Reading an antibody interface on Cas1, one variant at a time

What does the surface under this antibody look like? It is a patch of exposed strand edged by loops and a helix end, where greasy side chains sit between basic and acidic ones. The target is the CRISPR-associated protein Cas1 from Bacteroidota, part of the machinery that stores fragments of foreign DNA in bacterial genomes. The structures and the outcomes below are all computed: they are a model's plausible guesses, and nothing here is measured.

Target sequence: MIKRTLYFGNPAYLKTANEQLVVDLKDEESKSASIEDIGIVILDHPQISITQALISKLLANNVALITCDATHHPVGLFLNLDGHTLQSQKFQAQVEVSIPLKSVPPGS

Starting antibody, heavy and light variable domains: VH: EVQLQQSGPELVRPGASMKISCKASGYTFTSYEMNWVKQSHGKNLEWIGLINPSSGHPSYNQKFKGKATLTVDKSSSTAYMELLSLTSEDSAVYYCARLVGIYIGPSDETYWGQGTTLTVSS VL: QAVVTQESALTTSPGETVTLTCRSSTGAVTTSNFANWVQEKPDHLFTGLIGGTSNRFPGVPARFSGSLIGDKAALTITGAQTEDEAIYFCALESFLSWVFGGGTKLTVL

The two are predicted to dock like this:
């Protein structure tokens, strides 16, 4: 199945309706794409707005959402929490970080 | 070898409809979007739209909404474009094409069909 | 709707370097527009040259390169050859759609 990567590098308002990602642009008609056809969304402009409803719908469809900083480097990643032993993995990671006597690197 | 084989040239009357086929071979049809492009009077290229062949969801250039309808038949690896309410301004060469944008897939090459000449004559 | 503008015609000579540009009416062209360059030779023969601004496709001669120059996409032919005489189109992707430029007729004399 084809999954499109959508890159947003300009000001935009992103929302959802009818299982679509909807993009509102200044002085243009809205554009949309079926969320089912999307694999990755990249947000790379400080004037992009996105609704929580769209974020939730994207993640429910296993879409990865990436945010960038002012130098256009990826700095944030949203992934679906479902389908992984995330609770167990987070607990294990928390415990390992909380035992510094075992995991302190020597003299580095 | 990737090939996009289009249906042959058409001569039609104003007000009719016609359907152009684009049969894909040499790659997994459902893994790549299929684009359609109009070339008017030997030069200008206009993007008509694309279709996701796995979901069947099309996306259109606003100029061609109501003029073009994009569909696919996954079992024959064939994309279709139907043009409605033809006028002399629809006379052009039409192409199917794989274009290159961001994909999660491995291929970054473009491929073009041979073109289908449409003549609308009264 | 965005308009993509290219030089209508350019003339060069064999061995010269020539640069074709591609400008968008909606703002600066960036890597987010995934500029594609396509060559058309007689009898509607379309050959893809470059995608994603600068990625040359397999089998395309090394004299072709893509870049951004200022606020435009650019196709540079370093050491033009007579067989490079053709029409060159750029295409820009933005928000789930493509817009083609008007094409540049390159003459090599």
């Amino acid at each position: 199945m084809i999954k499109r990567t959508l890159y947003f590098g300009n000001p935009a308002y992103l929302k959802t309706a009818n299982e679509q990602l909807v993009v509102d642009l200044k002085d243009e008609e809205s554009k949309s794409a079926s969320i089912e056809d999307i694999g990755i969304v990249i947000l790379d402009h400080p004037q992009i707005s996105i609704t929580q409803a769209l974020i939730s719908k994207l993640l429910a469809n296993n879409v990865a959402l990436i945010t960038c900083d002012a130098t256009h480097h990826p700095v944030g990643l949203f992934l679906n929490l479902d389908g992984h032993t995330l609770q167990s993995q987070k607990f294990q990671a928390q415990v390992e970080v909380s035992i510094p006597l075992k995991s302190v690197p020597p003299g580095s | 070898e990737v090939q996009l084989q289009q249906s042959g040239p058409e001569l039609v009357r104003p007000g009719a409809s016609m359907k152009i086929s684009c049969k894909a071979s040499g790659y997994t049809f459902t893994s790549y979007e299929m684009n359609w492009v109009k070339q008017s009077h030997g030069k200008n290229l206009e993007w008509i739209g694309l279709i996701n062949p796995s979901s069947g969801h099309p996306s259109y250039n606003q100029k061609f909404k109501g003029k073009a309808t994009l569909t696919v038949d996954k079992s024959s690896s064939t994309a279709y474009m139907e043009l409605l309410s033809l006028t002399s301004e629809d006379s052009a060469v039409y192409y199917c094409a794989r274009l290159v944008g961001i994909y999660i897939g491995p291929s970054d090459e473009t491929y073009w069909g041979q073109g289908t000449t449409l003549t609308v004559s009264s | 709707q965005a308009v993509v503008t290219q030089e209508s015609a350019l003339t060069t000579s064999p061995g010269e370097t020539v640069t074709l540009t591609c400008r968008s009416s909606t703002g600066a062209v960036t890597t987010s527009n995934f500029a594609n360059w396509v060559q058309e030779k007689p009898d509607h023969l379309f050959t893809g040259l470059i995608g994603g601004t600068s990625n040359r496709f397999p089998g395309v001669p090394a004299r072709f390169s893509g870049s951004l120059i200022g606020d435009k996409a650019a196709l540079t032919i370093t050491g033009a050859q007579t067989e490079d005489e053709a029409i060159y189109f750029c295409a820009l992707e933005s928000f789930l759609s493509w817009v083609f430029g008007g094409g540049t007729k390159l003459t090599v004399l």

Numbering runs sequentially along each chain. Binder residues are marked heavy or light; the others belong to the target. At the start, heavy E33 forms a salt bridge with R4, heavy N52 and heavy H57 reach D37, and light F95 and light L96 cover greasy strand residues such as F8 and L6. This is the first parent sequence.

What happens with S to R at heavy position 54, I to V at heavy position 102 and S to R at light position 32? Heavy S54 packs against M1 and hydrogen-bonds to the backbone of I2, heavy I102 packs on T5, and light S32 on Y7.

Prediction: binding is impaired, and the parent sequence stays. The model cannot place this variant with confidence, so there are no new contacts to read and the cause stays open.

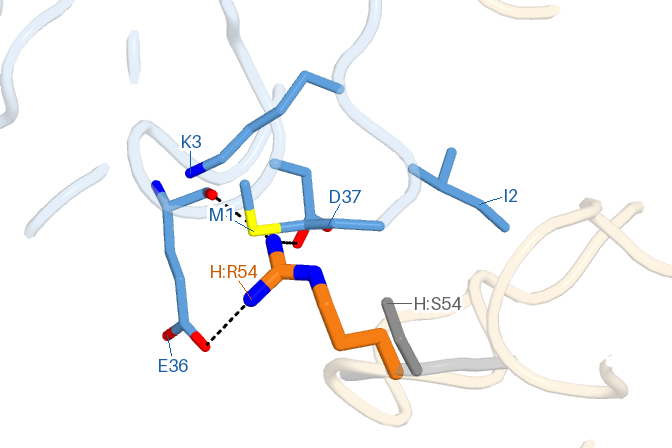
Heavy S to R at position 54, old side chain gray, new one orange, near the target's M1, I2, K3, E36 and D37 in blue. Here and below, any dashes link polar atoms that lie close in one sampled model; the text follows the consensus of the predictions, so the two can differ.

Now take S to T at heavy position 31, S to L at heavy position 55 and L to T at light position 96. Does the surface accept them? Heavy S31 only grazes I2, heavy S55 hydrogen-bonds to D37, and light L96 packs on R4, L6 and A33.

Prediction: the modelled interface deteriorates sharply, and the parent sequence is kept. No reliable placement emerges. One possible reason is that T, shorter and more polar than L, covers the greasy strand less well at light 96.

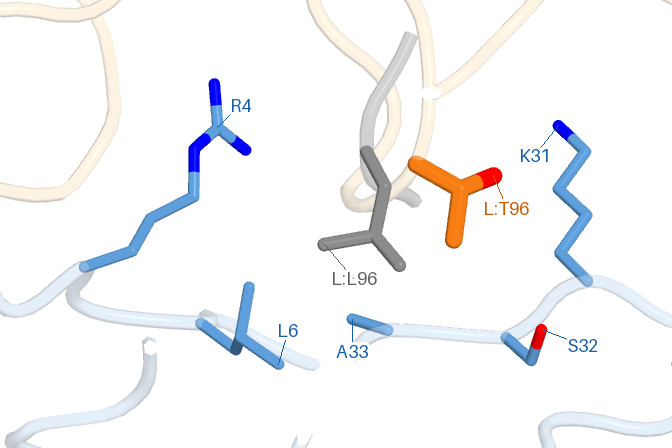
Light L to T at position 96, laid onto the parent pose, near R4, L6, K31, S32 and A33 of the target.

Could more positive charge help beside the target's acids? This variant has H to R at heavy position 57, G to S at heavy position 105 and E to M at heavy position 109. Heavy H57 hydrogen-bonds to S34 and D37 and packs on both and on E36; the other two have no steady target contact.

Prediction: the mutations are computed to be unfavorable, so the parent sequence stands. The new side chains cannot be placed confidently. R should suit E36 and D37 by charge, so charge alone does not explain the loss.

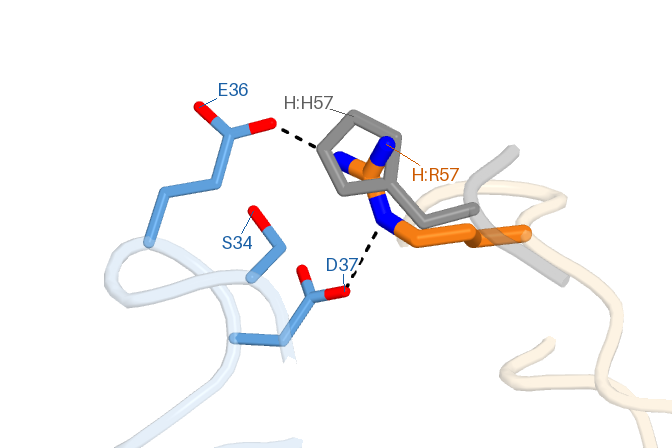
Heavy H to R at position 57, near S34, E36 and D37 of the target.

What if a polar residue gives way to an aromatic one? The mutations are N to F at heavy position 52, S to N at heavy position 59 and F to L at light position 34. Heavy N52 packs on I2 and D37 and hydrogen-bonds to D37, heavy S59 has no steady contact, and light F34 lightly brushes Y7.

Prediction: binding is improved, and all three mutations enter the parent sequence. Heavy F52 now packs on R4 and D37, heavy N59 comes near S32, and light L34 makes no steady contact. Heavy S55 gains packing on E36, while heavy S54 loses its hydrogen bond to I2 and heavy H57 its packing on D37. The broad ring of F may cover R4 better than N could, though the three mutations are not separated.

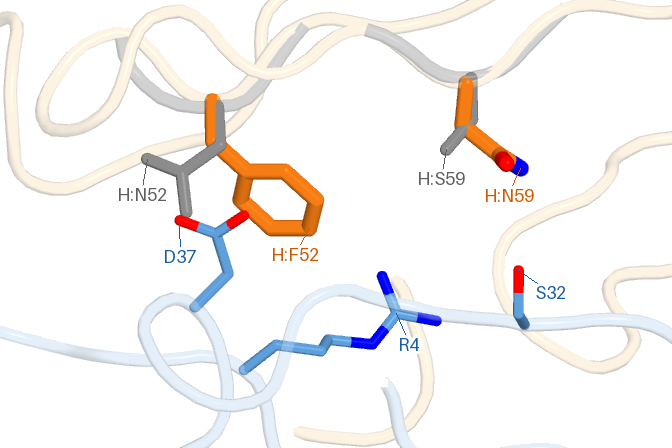
Heavy N to F at position 52 and S to N at position 59, with the old binder laid onto the new pose, near R4, S32 and D37 of the target.

How much does the acid facing R4 matter? Here S to D at heavy position 31 and E to P at heavy position 33 join S to G at light position 54. Heavy E33 packs on R4 and forms a salt bridge with it; heavy S31 just reaches M1 and I2, and light S54 just reaches S103.

Prediction: predicted affinity is much lower, and the parent sequence is unchanged. No confident placement is available, but P carries no charge and cannot keep the salt bridge, which may account for part of the loss.

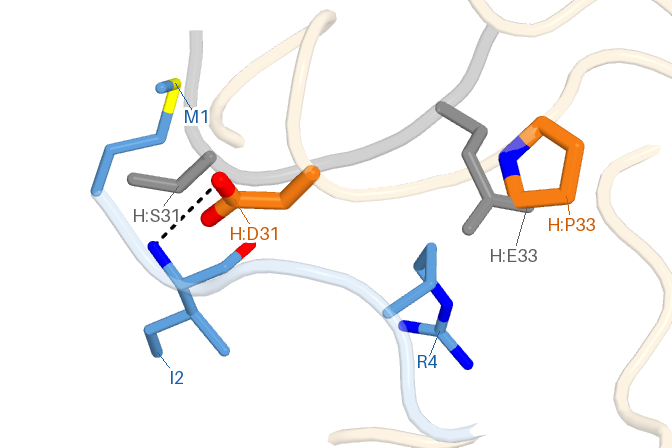
Heavy S to D at position 31 and E to P at position 33, near M1, I2 and R4 of the target.

Can the acid be shorter, and the light-chain ring replaced? The mutations are E to D at heavy position 33, I to E at heavy position 104 and F to I at light position 95. Heavy E33 packs on R4 and pairs with it, heavy I104 has no steady contact, and light F95 spreads over L6, F8, L21, V23, K31, S32 and A33.

Prediction: this variant is predicted to improve binding by a large margin, and its three mutations join the parent sequence. The pose shifts. Heavy D33 keeps the salt bridge with R4, heavy E104 still touches nothing steadily, and light I95 packs on F8 and L25. Heavy H57 leaves E36 and D37, gives up its hydrogen bond to S34, packs on Q20 and hydrogen-bonds to S32, including its backbone. Light I95 touches fewer residues than F95 did, so the contacts do not fully explain the gain.

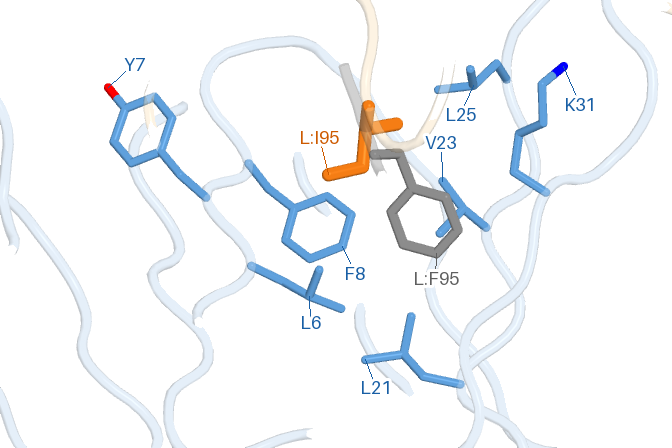
Light F to I at position 95, near L6, Y7, F8, L21, V23, L25 and K31 of the target.

Do close relatives serve as well? Try D to E at heavy position 33, S to T at light position 32 and I to L at light position 95. Heavy D33 pairs with R4, light S32 now packs on G9 and hydrogen-bonds to its backbone, and light I95 packs on F8 and L25.

Prediction: predicted binding is strongly reduced, and the parent sequence remains. Heavy E33 still pairs with R4 and also packs on it, light T32 packs on Y7 instead of G9, and light L95 touches F8 and V23. Heavy N59 loses its packing on K31. Since the salt bridge survives, the lost hydrogen bond to G9 is a likelier contributor, but the mutations came together.

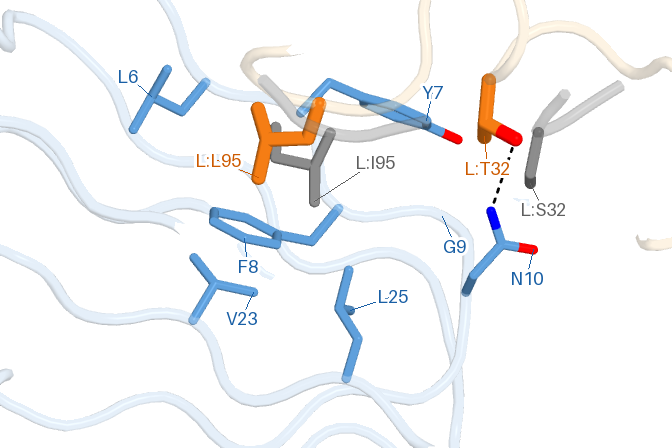
Light I to L at position 95 and S to T at position 32, near L6, Y7, F8, G9, N10, V23 and L25 of the target.

What do N to L at heavy position 59, S to Q at light position 32 and I to Y at light position 95 do? Heavy N59 packs on K31 and hydrogen-bonds to the backbone of S32; light S32 holds G9, and light I95 packs on F8 and L25.

Prediction: the combination is computed to be highly unfavorable, so the parent sequence is retained. The model gives no trustworthy pose. The side chain of L cannot form a hydrogen bond, so the link from heavy 59 to S32 is probably lost.

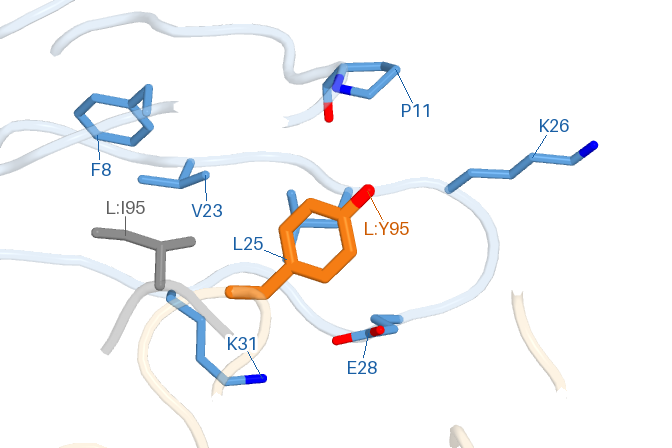
Light I to Y at position 95, laid onto the parent pose, near F8, P11, V23, L25, K26, E28 and K31 of the target.

Is one polar side chain as good as another? The variant carries S to N at heavy position 55, S to E at light position 32 and N to T at light position 33. Heavy S55 packs on E36 and hydrogen-bonds to D37, light S32 holds G9, and light N33 skims N10.

Prediction: the modelled interface becomes far worse, and the parent sequence stays in place. Again the new side chains lack a confident position. All three replacements are still polar, so polarity by itself does not explain the drop.

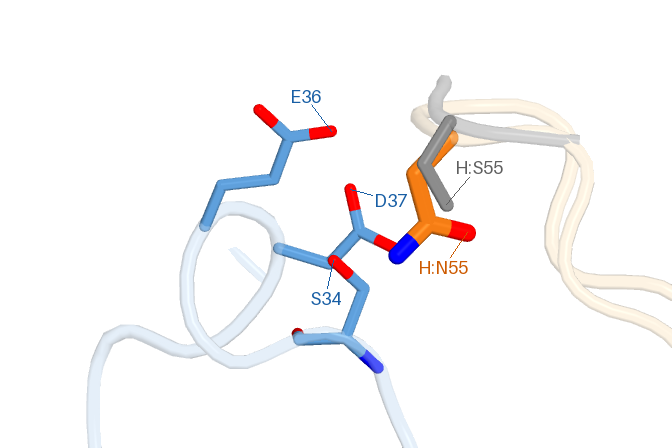
Heavy S to N at position 55, laid onto the parent pose, near S34, E36 and D37 of the target.

And if charge enters the middle of the heavy-chain contact? The mutations are F to E at heavy position 52, S to K at heavy position 55 and Y to L at heavy position 103. Heavy F52 packs on R4 and D37, heavy S55 engages E36 and D37, and heavy Y103 packs on T5 and Y7.

Prediction: affinity is expected to fall a long way, leaving the parent sequence as it was. No reliable pose is found. An acid at heavy 52 would sit near the acid D37, and that repulsion may contribute.

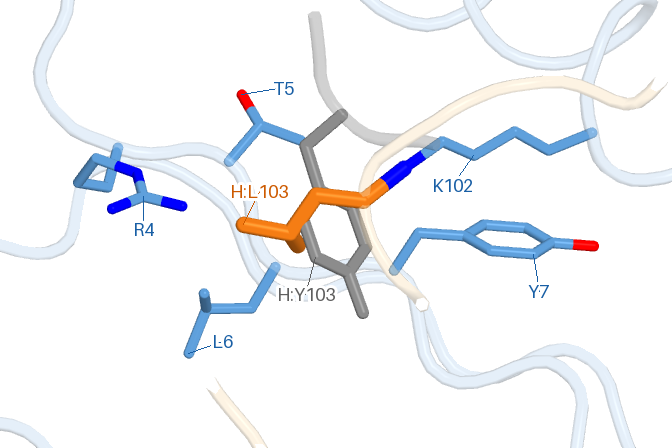
Heavy Y to L at position 103, near R4, T5, L6, Y7 and K102 of the target.

Would R do better at heavy position 55, replacing S, alongside T to V at light position 31 and S to R at light position 32? Heavy S55 packs on E36 and hydrogen-bonds to D37, light T31 has no steady contact, and light S32 holds G9.

Prediction: predicted binding is essentially unchanged, and the parent sequence is kept. Heavy R55 forms salt bridges with E36 and D37, light V31 stays idle, and light R32 leaves G9 to pack on Y7 and H72, with a hydrogen bond to H72. Heavy S54 gains a hydrogen bond to D37, while heavy H57 loses packing on S34. The new charge pairs may simply offset what is given up.

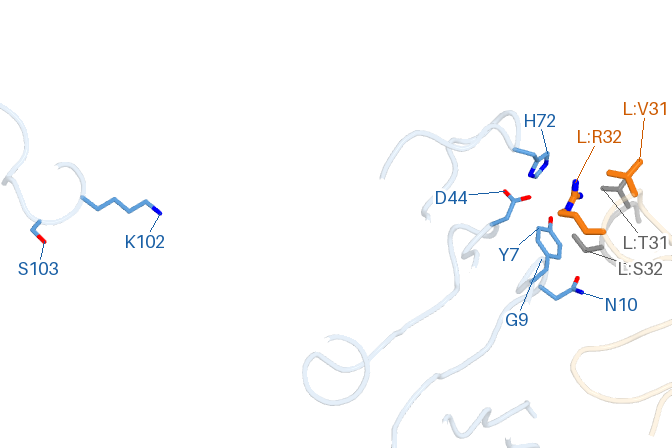
Light S to R at position 32 and T to V at position 31, near Y7, G9, N10, D44, H72, K102 and S103 of the target.

Do more light-chain contacts mean a better binder? The mutations are T to F at position 31, S to K at position 32 and S to D at position 94, all light. T31 has no steady contact, S32 holds G9, and S94 lies close to L25 and E28.

Prediction: binding is impaired severely, and the parent sequence is not replaced. Yet light F31 packs on H72, P100, L101 and V104, and light K32 packs on Y7 and G9 and hydrogen-bonds to the backbones of G9 and D44. Light D94 pairs with K31, also through a backbone hydrogen bond, and light I95 and S97 gain hydrogen bonds to K31. Heavy N59 loses K31, and light I95 loses L25. Light D94 also sits near E28, a like charge that may be part of the cost.

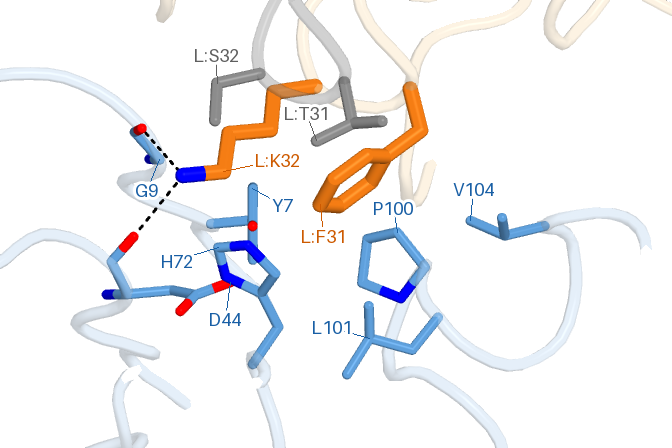
Light S to K at position 32 and T to F at position 31, near Y7, G9, D44, H72, P100, L101 and V104 of the target.

What follows from S to N at heavy position 55, I to V at heavy position 102 and L to P at light position 96? Heavy S55 engages E36 and D37, heavy I102 packs on Y7 and P100, and light L96 packs on K31 and S32.

Prediction: predicted affinity is far lower, so the parent sequence holds. No new contacts can be read with confidence. P is less bulky than L, so reduced cover at light 96 is a possible factor.

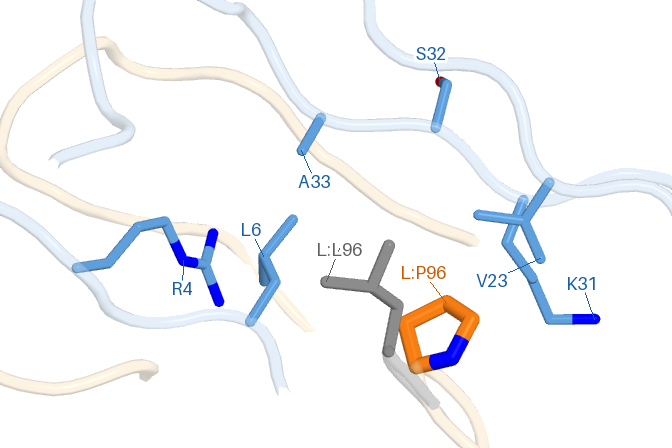
Light L to P at position 96, laid onto the parent pose, near R4, L6, V23, K31, S32 and A33 of the target.

If F suits heavy position 52, does W suit it too? F to W there comes with S to A at light position 54 and L to V at light position 96. Heavy F52 packs on R4 and D37, light S54 has no steady contact, and light L96 packs on K31 and S32.

Prediction: the modelled interface deteriorates, and the parent sequence stays. Heavy W52 packs on K3, R4 and D37, light A54 remains idle, and light V96 only grazes R4, L6, S32 and A33. Heavy H57 gains a hydrogen bond to S34 but loses packing on Q20, S32 and A33, while light S94 gains hydrogen bonds to K31. The shorter V may leave light 96 with too little grip.

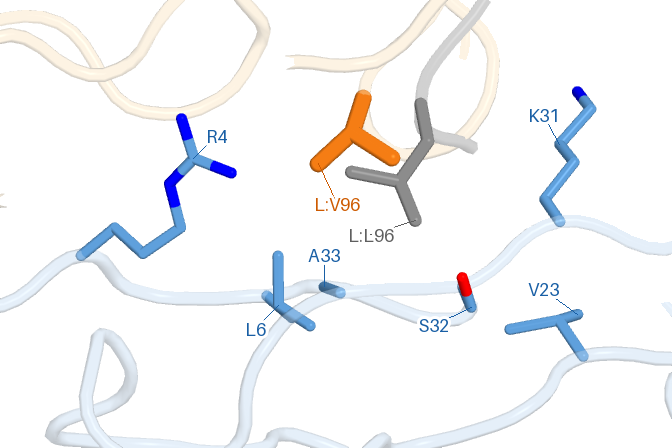
Light L to V at position 96, near R4, L6, V23, K31, S32 and A33 of the target.

Can the binder do without the acid? D to T at heavy position 33 is tried with S to N at heavy position 54 and I to W at light position 95. Heavy D33 pairs with R4, heavy S54 barely reaches D37, and light I95 packs on F8 and L25.

Prediction: the mutations are computed to be strongly unfavorable, and the parent sequence is retained. The pose shifts. Heavy T33 has no steady contact, heavy N54 packs on M1 and hydrogen-bonds to D37, and light W95 packs on F8, N10, V23 and L25. Heavy F52 moves from R4 to A33, and heavy S55 gains a backbone hydrogen bond to D37. Heavy Y103 loses T5 and Y7 but gains a backbone hydrogen bond to R4. Uncharged T cannot replace the salt bridge, a plausible part of the loss.

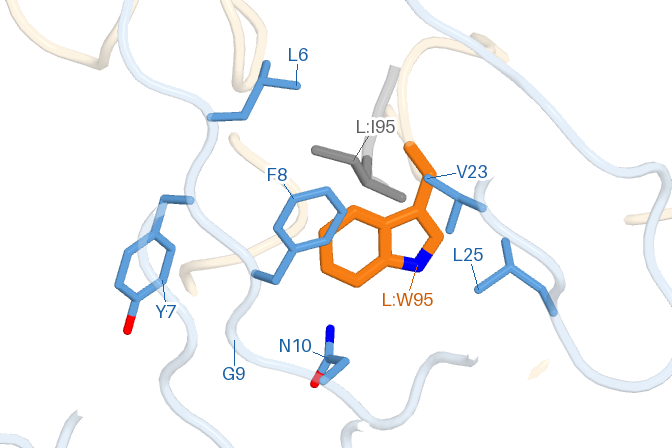
Light I to W at position 95, near L6, Y7, F8, G9, N10, V23 and L25 of the target.

What does the third heavy-chain loop contribute? The mutations are D to E at position 33, I to P at position 102 and Y to G at position 103, all heavy. D33 pairs with R4, I102 packs on Y7 and P100, and Y103 packs on T5 and Y7.

Prediction: binding is reduced by a wide margin, and the parent sequence stands. Heavy E33 still pairs with R4 and packs on it, heavy P102 keeps only Y7, and heavy G103 hardly meets R4, T5 and S98. Heavy F52 gains A33, heavy S55 gains a backbone hydrogen bond to D37, and heavy E104 gains a salt bridge with R4, while light I95 loses L25. G has no side chain to cover T5 and Y7, which may outweigh the added charge pair.

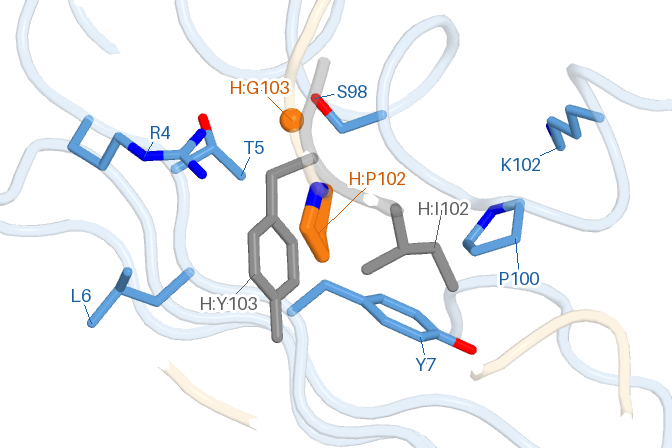
Heavy Y to G at position 103 and I to P at position 102, near R4, T5, L6, Y7, S98, P100 and K102 of the target.

Can R at heavy position 55, in place of S, make up for other changes? It comes with D to S at heavy position 33 and I to A at heavy position 102. Heavy S55 engages E36 and D37, heavy D33 pairs with R4, and heavy I102 packs on Y7 and P100.

Prediction: the modelled interface is much poorer, and the parent sequence is unchanged. The model offers no confident pose. S at heavy 33 has no charge to pair with R4, which may be one cause.

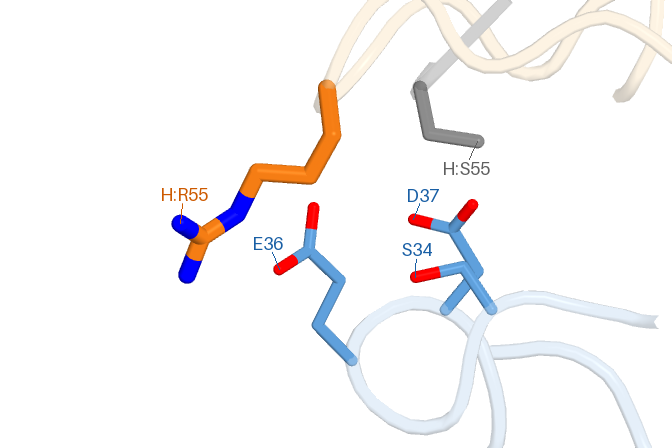
Heavy S to R at position 55, near S34, E36 and D37 of the target.

What if heavy position 54 changes from S to R, with I to F at heavy position 102 and Y to R at heavy position 103? Heavy S54 barely reaches D37, heavy I102 packs on Y7 and P100, and heavy Y103 packs on T5 and Y7.

Prediction: binding is about the same, and the parent sequence is kept. Heavy R54 forms a salt bridge with D37, packs on K3 and D37, and hydrogen-bonds to the backbone of E36, though it also lies near the like charge of K3. Heavy F102 has no steady contact, and heavy R103 scarcely meets T5. The new pairing with D37 may balance the contacts lost in this loop.

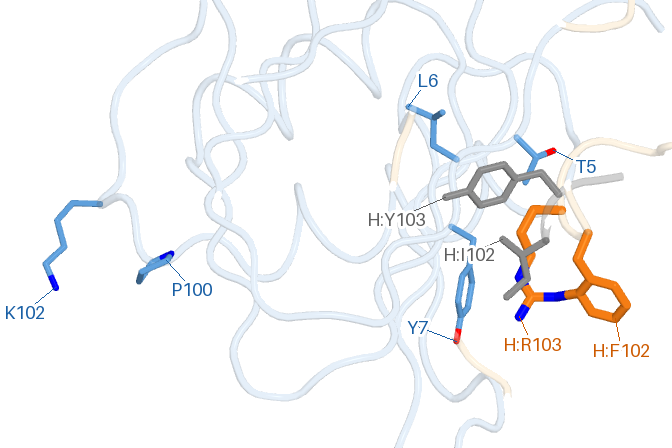
Heavy Y to R at position 103 and I to F at position 102, near T5, L6, Y7, P100 and K102 of the target.

Which sequence stands as the overall best? It is the one carrying F52, N59, D33 and E104 in the heavy chain and L34 and I95 in the light chain. It is predicted to bind far better than the starting antibody, and its modelled interface is confident.

Best sequence: VH: EVQLQQSGPELVRPGASMKISCKASGYTFTSYDMNWVKQSHGKNLEWIGLIFPSSGHPNYNQKFKGKATLTVDKSSSTAYMELLSLTSEDSAVYYCARLVGIYEGPSDETYWGQGTTLTVSS VL: QAVVTQESALTTSPGETVTLTCRSSTGAVTTSNLANWVQEKPDHLFTGLIGGTSNRFPGVPARFSGSLIGDKAALTITGAQTEDEAIYFCALESILSWVFGGGTKLTVL

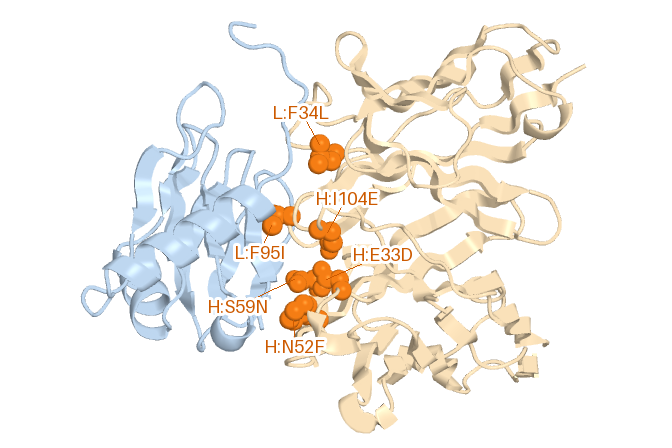
The whole complex, target pale blue and binder pale orange, with side chains that differ from the start as orange spheres.

What, then, does this target want from a binder? The predictions favor an acid at heavy 33 to pair with R4. D is in the best sequence; both variants that return to E keep the salt bridge yet fall far behind, though other mutations accompany them. Uncharged P, T and S fare badly there too. At heavy 52 they favor F, which packs on R4 and D37; W and E appear only in poorer variants. Heavy N59 suits K31 and the backbone of S32, and heavy H57 suits the polar strand edge around S32.

Near E36 and D37, small S at heavy 55 is the safest choice. R holds level in one variant and accompanies a large loss in another, while L, N and K appear only in losing ones. In the third heavy loop, I102 and Y103 cover T5, Y7 and P100. Smaller replacements there accompany losses, although F102 with R103 holds level when R54 is also present.

On the light chain, the predictions favor a compact greasy residue, I, at 95 against F8 and L25, and L at 96, where T, P and V all accompany losses. Small S at 32 suits the backbone of G9; R there breaks even once, but T, Q, E and K do not. What to avoid is an uncharged residue facing R4, a new acid near E28 or D37, and the assumption that more contacts mean tighter predicted binding. Because every variant combines mutations, these remain leanings to test one position at a time.